Designing a minibinder against an Actinomycetes VOC domain-containing protein

The target, a VOC domain-containing protein or one domain of it: MADATTPSREVKFIFLSTNNIDESVKFYTETLGFPLKFRDGDHFAAIDGGNITIALCTEIDHPIPGQVVVGIKSDDPDRDAALVDANGGGIHTDAYDDAHERRAVVFDGEGNGLTFYRSLYR

The starting binder, 77 residues long: MSEEEVLREILELVYPDDWKDMIYIVAKGLGRNPEVAEVILEMAEEAVERLRREGKEADAEELARLARELERLVRAR

A model of the two together, with the target as the first chain:
Amino acid sequence: MADATTPSREVKFIFLSTNNIDESVKFYTETLGFPLKFRDGDHFAAIDGGNITIALCTEIDHPIPGQVVVGIKSDDPDRDAALVDANGGGIHTDAYDDAHERRAVVFDGEGNGLTFYRSLYR
Amino acid sequence: MSEEEVLREILELVYPDDWKDMIYIVAKGLGRNPEVAEVILEMAEEAVERLRREGKEADAEELARLARELERLVRAR
Repeated sequence: MADATTPSREVKFIFLSTNNIDESVKFYTETLGFPLKFRDGDHFAAIDGGNITIALCTEIDHPIPGQVVVGIKSDDPDRDAALVDANGGGIHTDAYDDAHERRAVVFDGEGNGLTFYRSLYR
Repeated sequence: MSEEEVLREILELVYPDDWKDMIYIVAKGLGRNPEVAEVILEMAEEAVERLRREGKEADAEELARLARELERLVRAR
């Protein structure tokens, strides 16, 4: 018998800030050679980083504009945000539902941004 | 099929391993700006070619059909 465990948390995204989506997409796709996964206008692009998605965001779509934010797929964003808050971190945005996703945005104890999200899609 | 249901099935074929992670951001973009449909259709065309090279003709045909349906639904808005 094998213990098959699904991780309660998995890093899936890195959110980077940009003021110029065109230049950033060109850099990641042409200079660094990563495939483009998806692009929404002048404010968002998802770059295929292999095991992780690099999310290039202007202020509109960024969880904490001006920072790098680690995107963590979580089976319980409320629990995970509370865990961070109780252990030296802080809440940027309390857990909330947005379209097909529940997410929370927090800071670790050193001011690094994290977001926990769970798909609400069935 | 609703636009959202068509989009989900497209993403299941384009990103079979992580469509649940992608559906939120793609659906949000499509809701804001119908021009995002063109981006999705291009992604679908590339995936159709990939599926055919992999010998997955039935999946490729289904993806092509879903892409045409998405285009129709977005134009009907």

The site lies mostly on the target's strands, where aromatic F13, F38, F44 and Y117 mix with charged K12, K37, K73 and D98. Target loops add H100 and Y121. The binder lays helix 2 across this surface, flanked by helices 1 and 3 and a loop. All structures and binding outcomes here are computed, and none comes from an experiment. Each design modifies the best so far, called the incumbent.

1. What does K20T do in helix 2, where the lysine only grazes target S119 and Y121? Predicted affinity is about the same, so the start remains the incumbent. The threonine hydrogen-bonds to target K73, but binder D21 loses its packing against that residue, and the changes may cancel.

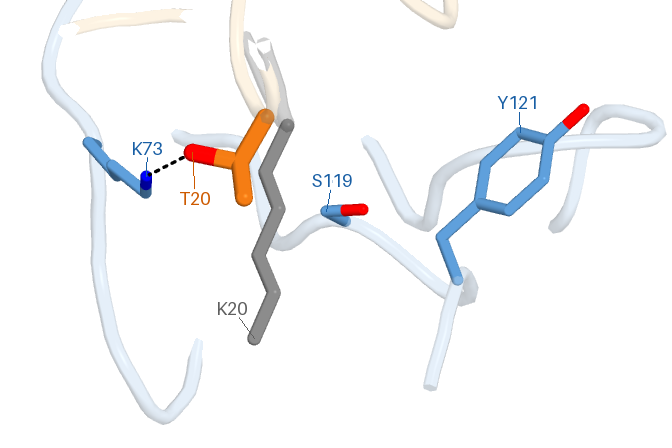
K20T near target K73, S119 and Y121, with the old side chain gray, the new one orange and target residues blue. The close-ups each come from a single predicted structure, whose polar contacts are dashed; the text follows the consensus of the predictions, so the two can differ.

2. Binder loop residue Y15 rests against target K37 and hydrogen-bonds to its backbone, so how does Y15F fare? It is predicted to bind better and becomes the incumbent. Phenylalanine keeps the packing without the hydrogen bond, suggesting that the hydroxyl does not repay the cost of shedding water.

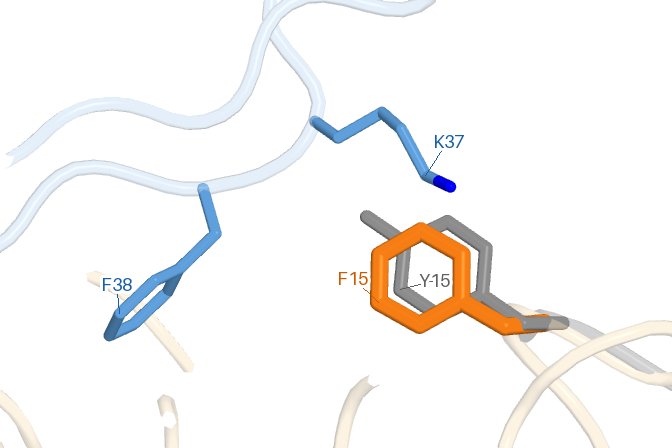
Y15F beside target K37 and F38.

3. What about D21V in helix 2, where the aspartate forms a salt bridge with target K73, touches F13 and hydrogen-bonds to Y117? Predicted affinity is far lower. The binder cannot be placed reliably, so the lost polar pairing is only a plausible cause.

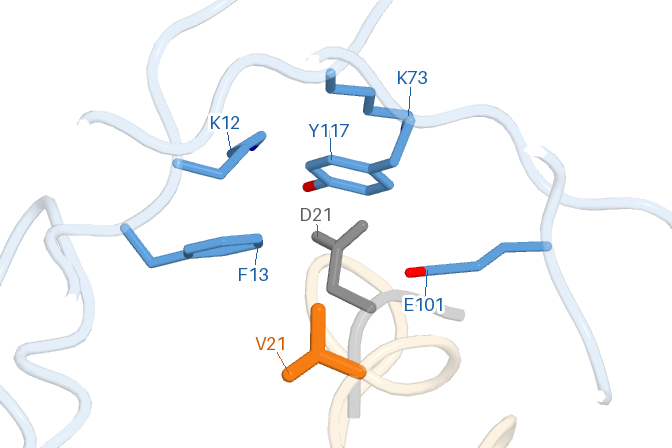
D21V among target K12, F13, K73 and Y117.

4. Binder V26 in helix 2 touches target F38, while E45 in helix 3 has no lasting partner, so what follows from V26F/E45R? The design is predicted to bind worse. No dependable model of the complex emerges, and the pair cannot show which mutation is responsible.

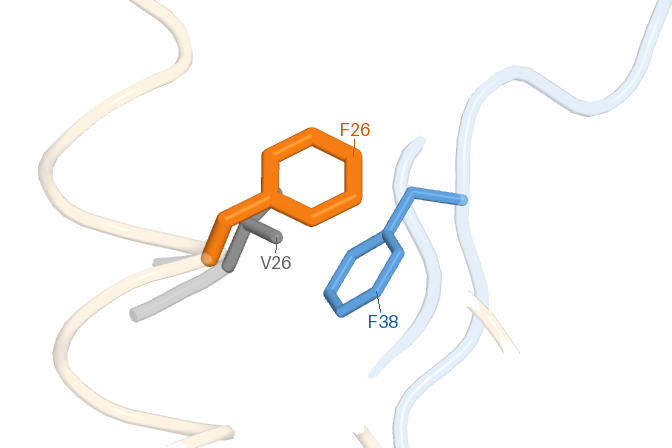
V26F beside target F38.

5. How does V39E fare, replacing a helix 3 valine that leans on target F38? It is predicted to be harmless, and the incumbent stays. The glutamate just brushes target F38 and R39, so this position is probably peripheral.

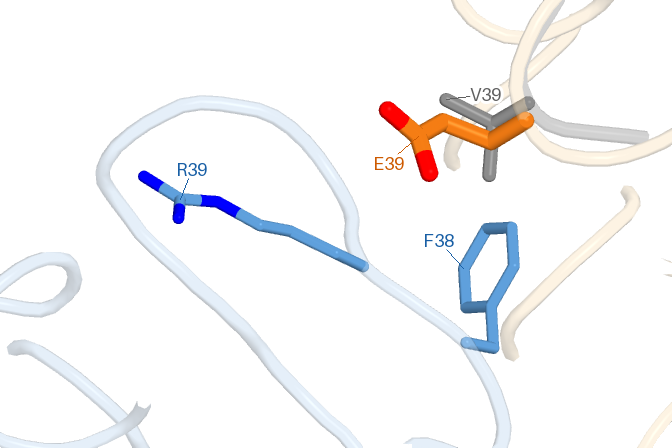
V39E near target F38 and R39.

6. What happens with M22S, which shortens a helix 2 methionine lying against target K37? The design is predicted to bind far worse. Its placement is uncertain, but serine presumably cannot fill the space that the long, nonpolar methionine occupies.

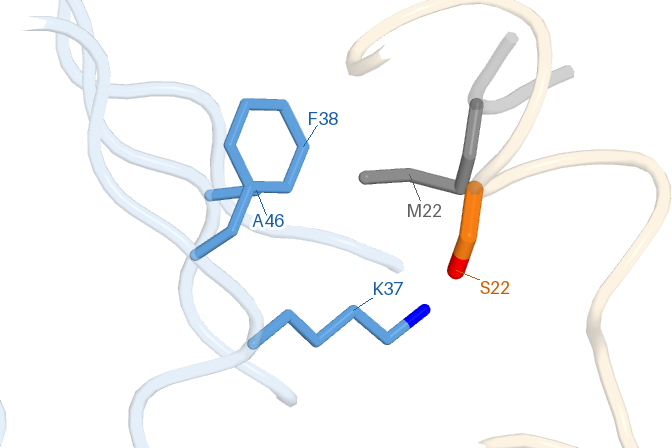
M22S near target K37, F38 and A46.

7. In helix 2, K20 skims target S119, and binder Y24 touches target E101 and hydrogen-bonds to D98, so what does K20E/Y24H do? Predicted affinity is far higher, and both mutations join the incumbent. The glutamate forms a salt bridge with target K73. The histidine hydrogen-bonds to target E101 and nestles against H100, Y117 and S119. Better charge matching and a smaller ring may both help, though neither is tested alone.

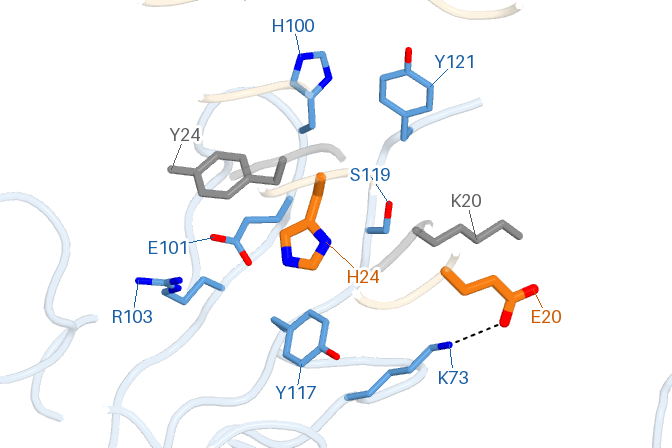
K20E/Y24H among target K73, H100, E101, Y117 and S119.

8. What comes of I25Y, where the helix 2 isoleucine meets target F13, F38 and F44? It is predicted to be helpful and is carried forward. Tyrosine keeps those contacts, reaches the target's F15 and hydrogen-bonds to target R103. Its ring likely fills the aromatic pocket more fully while its hydroxyl finds a polar partner.

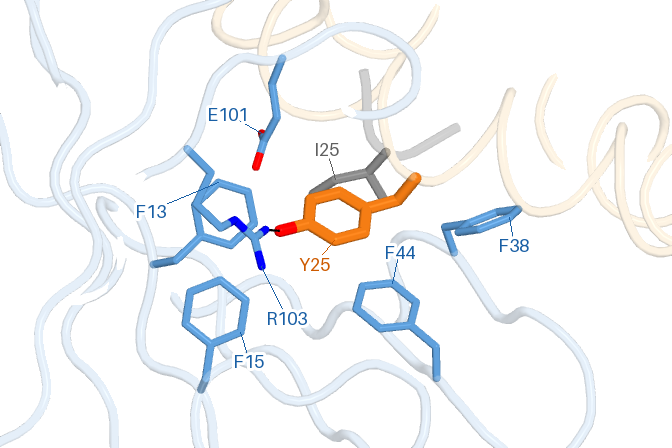
I25Y among target F13, F15, F38, F44 and R103.

9. Binder R32 in helix 2 forms salt bridges with target D40 and D61, so how does R32Y fare? Predicted binding hardly changes, and the incumbent stands. The tyrosine finds no regular partner, suggesting that these bridges add little, as is common where water competes for charges.

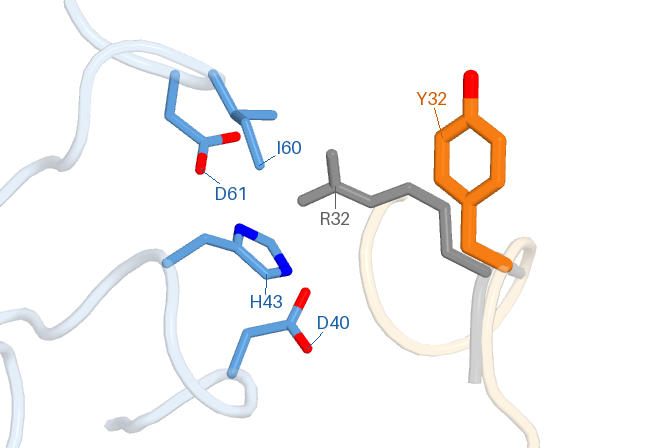
R32Y near target D40, H43 and D61.

10. What does E20Q/V26Y do in helix 2, where the glutamate pairs with target K73 and touches S119, and the valine meets target F38? The design is predicted to bind far worse. Glutamine keeps only the S119 contact, while tyrosine touches F38 and hydrogen-bonds to the backbone of target K37. Binder M43 loses contact with F38. The missing charge, crowding by the ring, or both could be responsible.

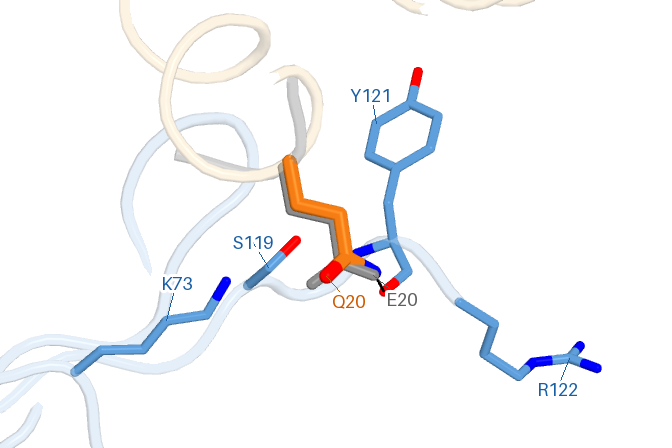
E20Q near target K73 and S119.

11. Binder E4 in helix 1 hydrogen-bonds to target H100 and touches Y121, so what follows from E4Y? Predicted affinity stays level, and the mutation is not kept. Tyrosine rests on H100 without the hydrogen bond, and contacts gained and lost elsewhere may balance out.

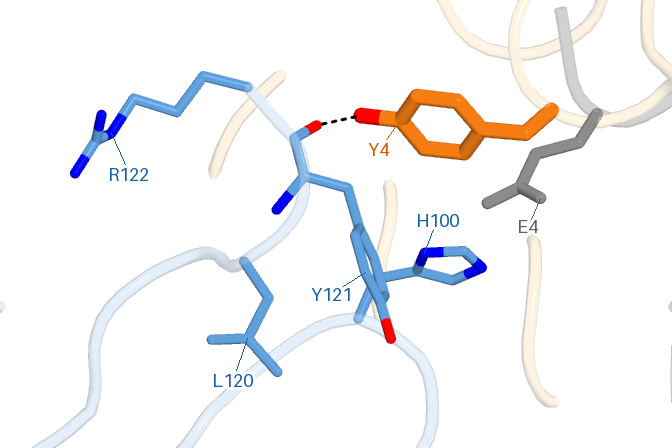
E4Y near target H100 and Y121.

12. What about D18P, at a loop aspartate that forms a salt bridge with target K37? It is predicted to be very harmful. Proline only grazes target K12, and binder E20 and D21 lose some packing. The cause may be the lost charge, or a stiffened loop that shifts the start of helix 2.

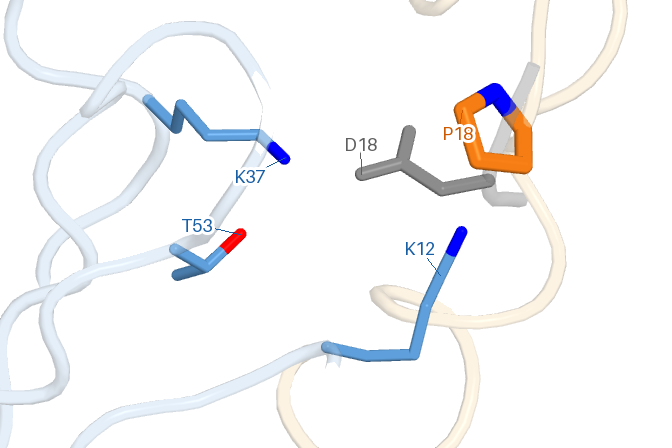
D18P near target K12 and K37.

13. How does R8K fare in helix 1, where the arginine lies against target Y121? The prediction is essentially unchanged, as is the incumbent. Lysine makes the same contact, so either long side chain seems to serve.

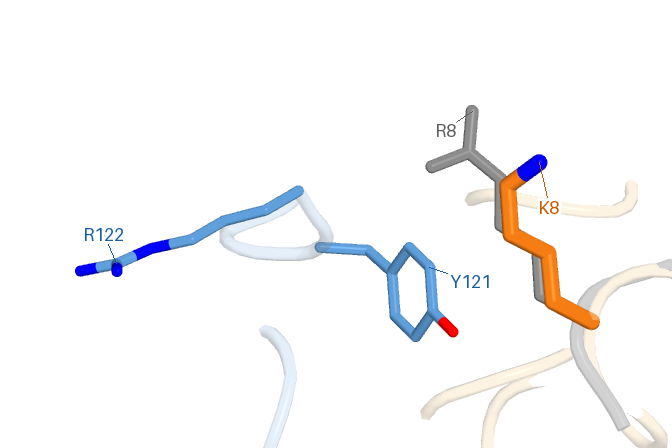
R8K beside target Y121 and R122.

14. What does V26F do alone, replacing the helix 2 valine next to target F38? Predicted affinity is lower. The ring still touches F38, but binder M43 no longer does, just as in the design carrying V26Y. A bulky residue here probably crowds its neighbor away.

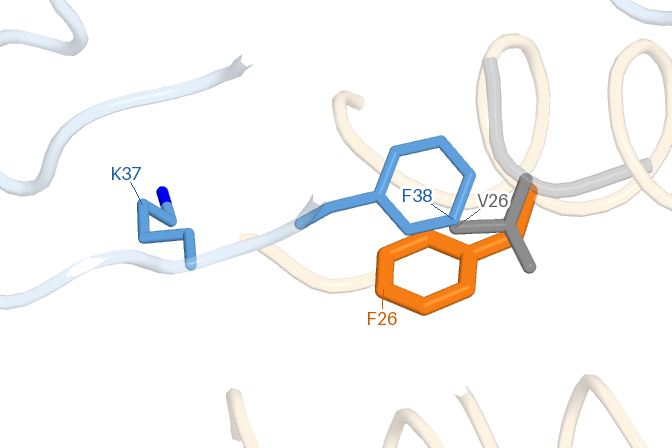
V26F beside target K37 and F38.

15. Binder M22 now contacts target K37, F38 and A46, and binder V26 shares F38, so what comes of M22D/V26L in helix 2? The design is predicted to bind far worse. Aspartate forms a salt bridge with K37 but loses A46. Both new residues touch F38, while binder V36 no longer does. Partly burying a charge may be costly, though leucine could share the blame.

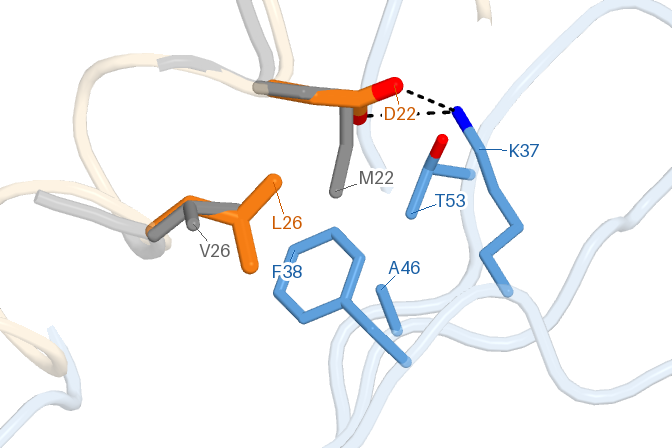
M22D/V26L near target K37, F38 and A46.

16. What about F15S/D21W, where the binder's loop phenylalanine rests on target K37 and its helix 2 aspartate engages target K12, F13, K73 and Y117? Predicted affinity is much lower. Serine makes no lasting contact, while tryptophan spreads over target F13, F44, A46, T53 and Y117. The aspartate's salt bridges vanish, and binder Y25 loses target F13 and F38. Either mutation could account for the drop.

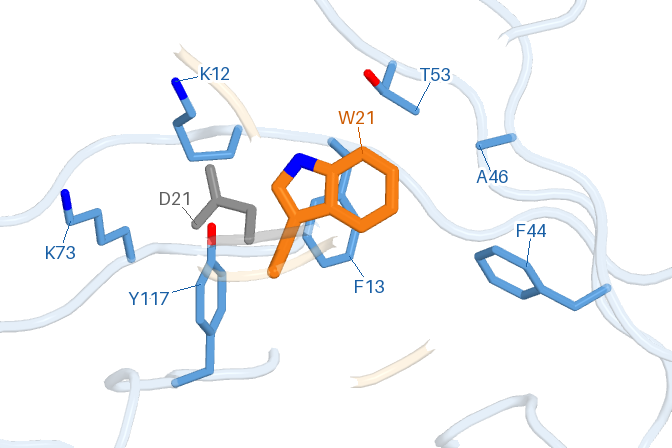
D21W among target F13, F44, A46, T53 and Y117.

17. What happens when M22G removes the helix 2 side chain that meets target K37, F38 and A46? The mutation is predicted to be very harmful, and the binder has no reliable placement. Glycine probably leaves a gap and may also loosen the helix.

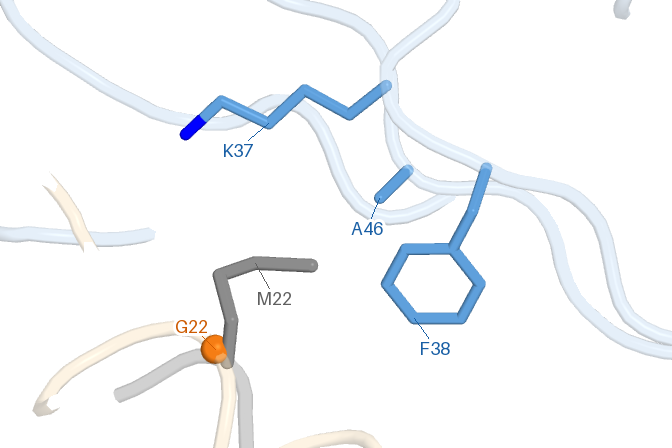
M22G near target K37, F38 and A46.

18. How does R8E/M22F fare, changing the helix 1 arginine on target Y121 and the helix 2 methionine on target K37, F38 and A46? It is predicted to bind far worse. Glutamate still touches Y121, while phenylalanine keeps K37 and A46 but trades F38 for target T53. A rigid ring may fit less well than flexible methionine, although the charge reversal could also contribute.

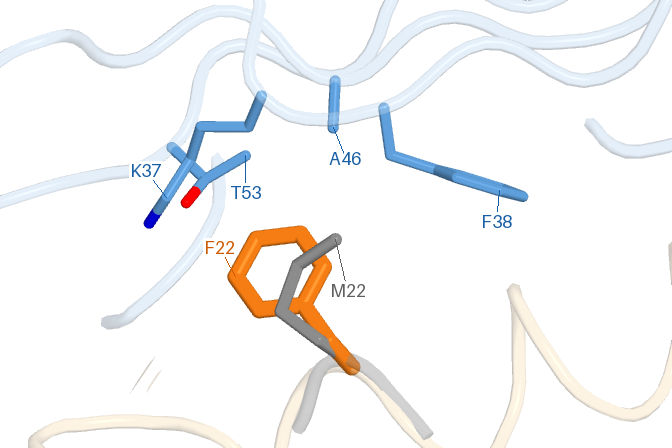
M22F among target K37, F38, A46 and T53.

The best design overall is design 8, which carries Y15F/K20E/Y24H/I25Y. It is predicted to bind far better than the start, and its interface is modelled with confidence.

Its sequence: MSEEEVLREILELVFPDDWEDMIHYVAKGLGRNPEVAEVILEMAEEAVERLRREGKEADAEELARLARELERLVRAR

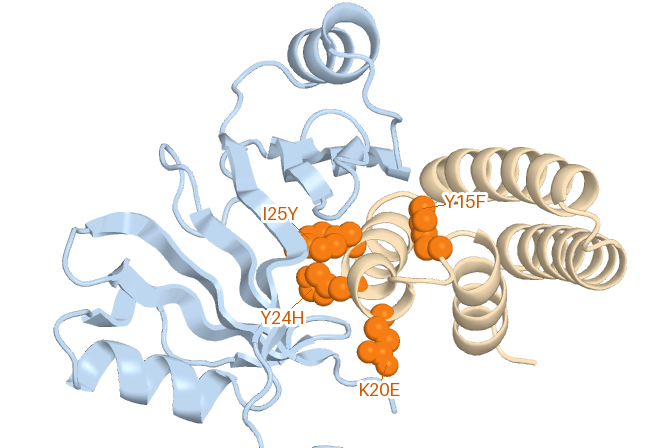
The final complex, with the target pale blue, the binder pale orange and side chains that differ from the start as orange spheres.

The predictions favor a binder anchored by helix 2 and the loop before it. Acidic binder residues at 18, 20 and 21 face the target's K37, K73 and K12. Binder position 15 does better with phenylalanine than tyrosine, and position 25 favors a tyrosine that fills the aromatic pocket and reaches target R103. Histidine at 24 is favored together with glutamate at 20. Around target F38, the predictions prefer methionine at binder position 22 and a compact valine at 26.

They argue against shrinking binder M22, placing an aromatic ring at 26, or swapping D18 or D21 for nonpolar residues, and every design that replaces M22 fares far worse. Binder positions 4, 8, 32 and 39 each tolerate the one substitution tried, so they appear to leave the most freedom.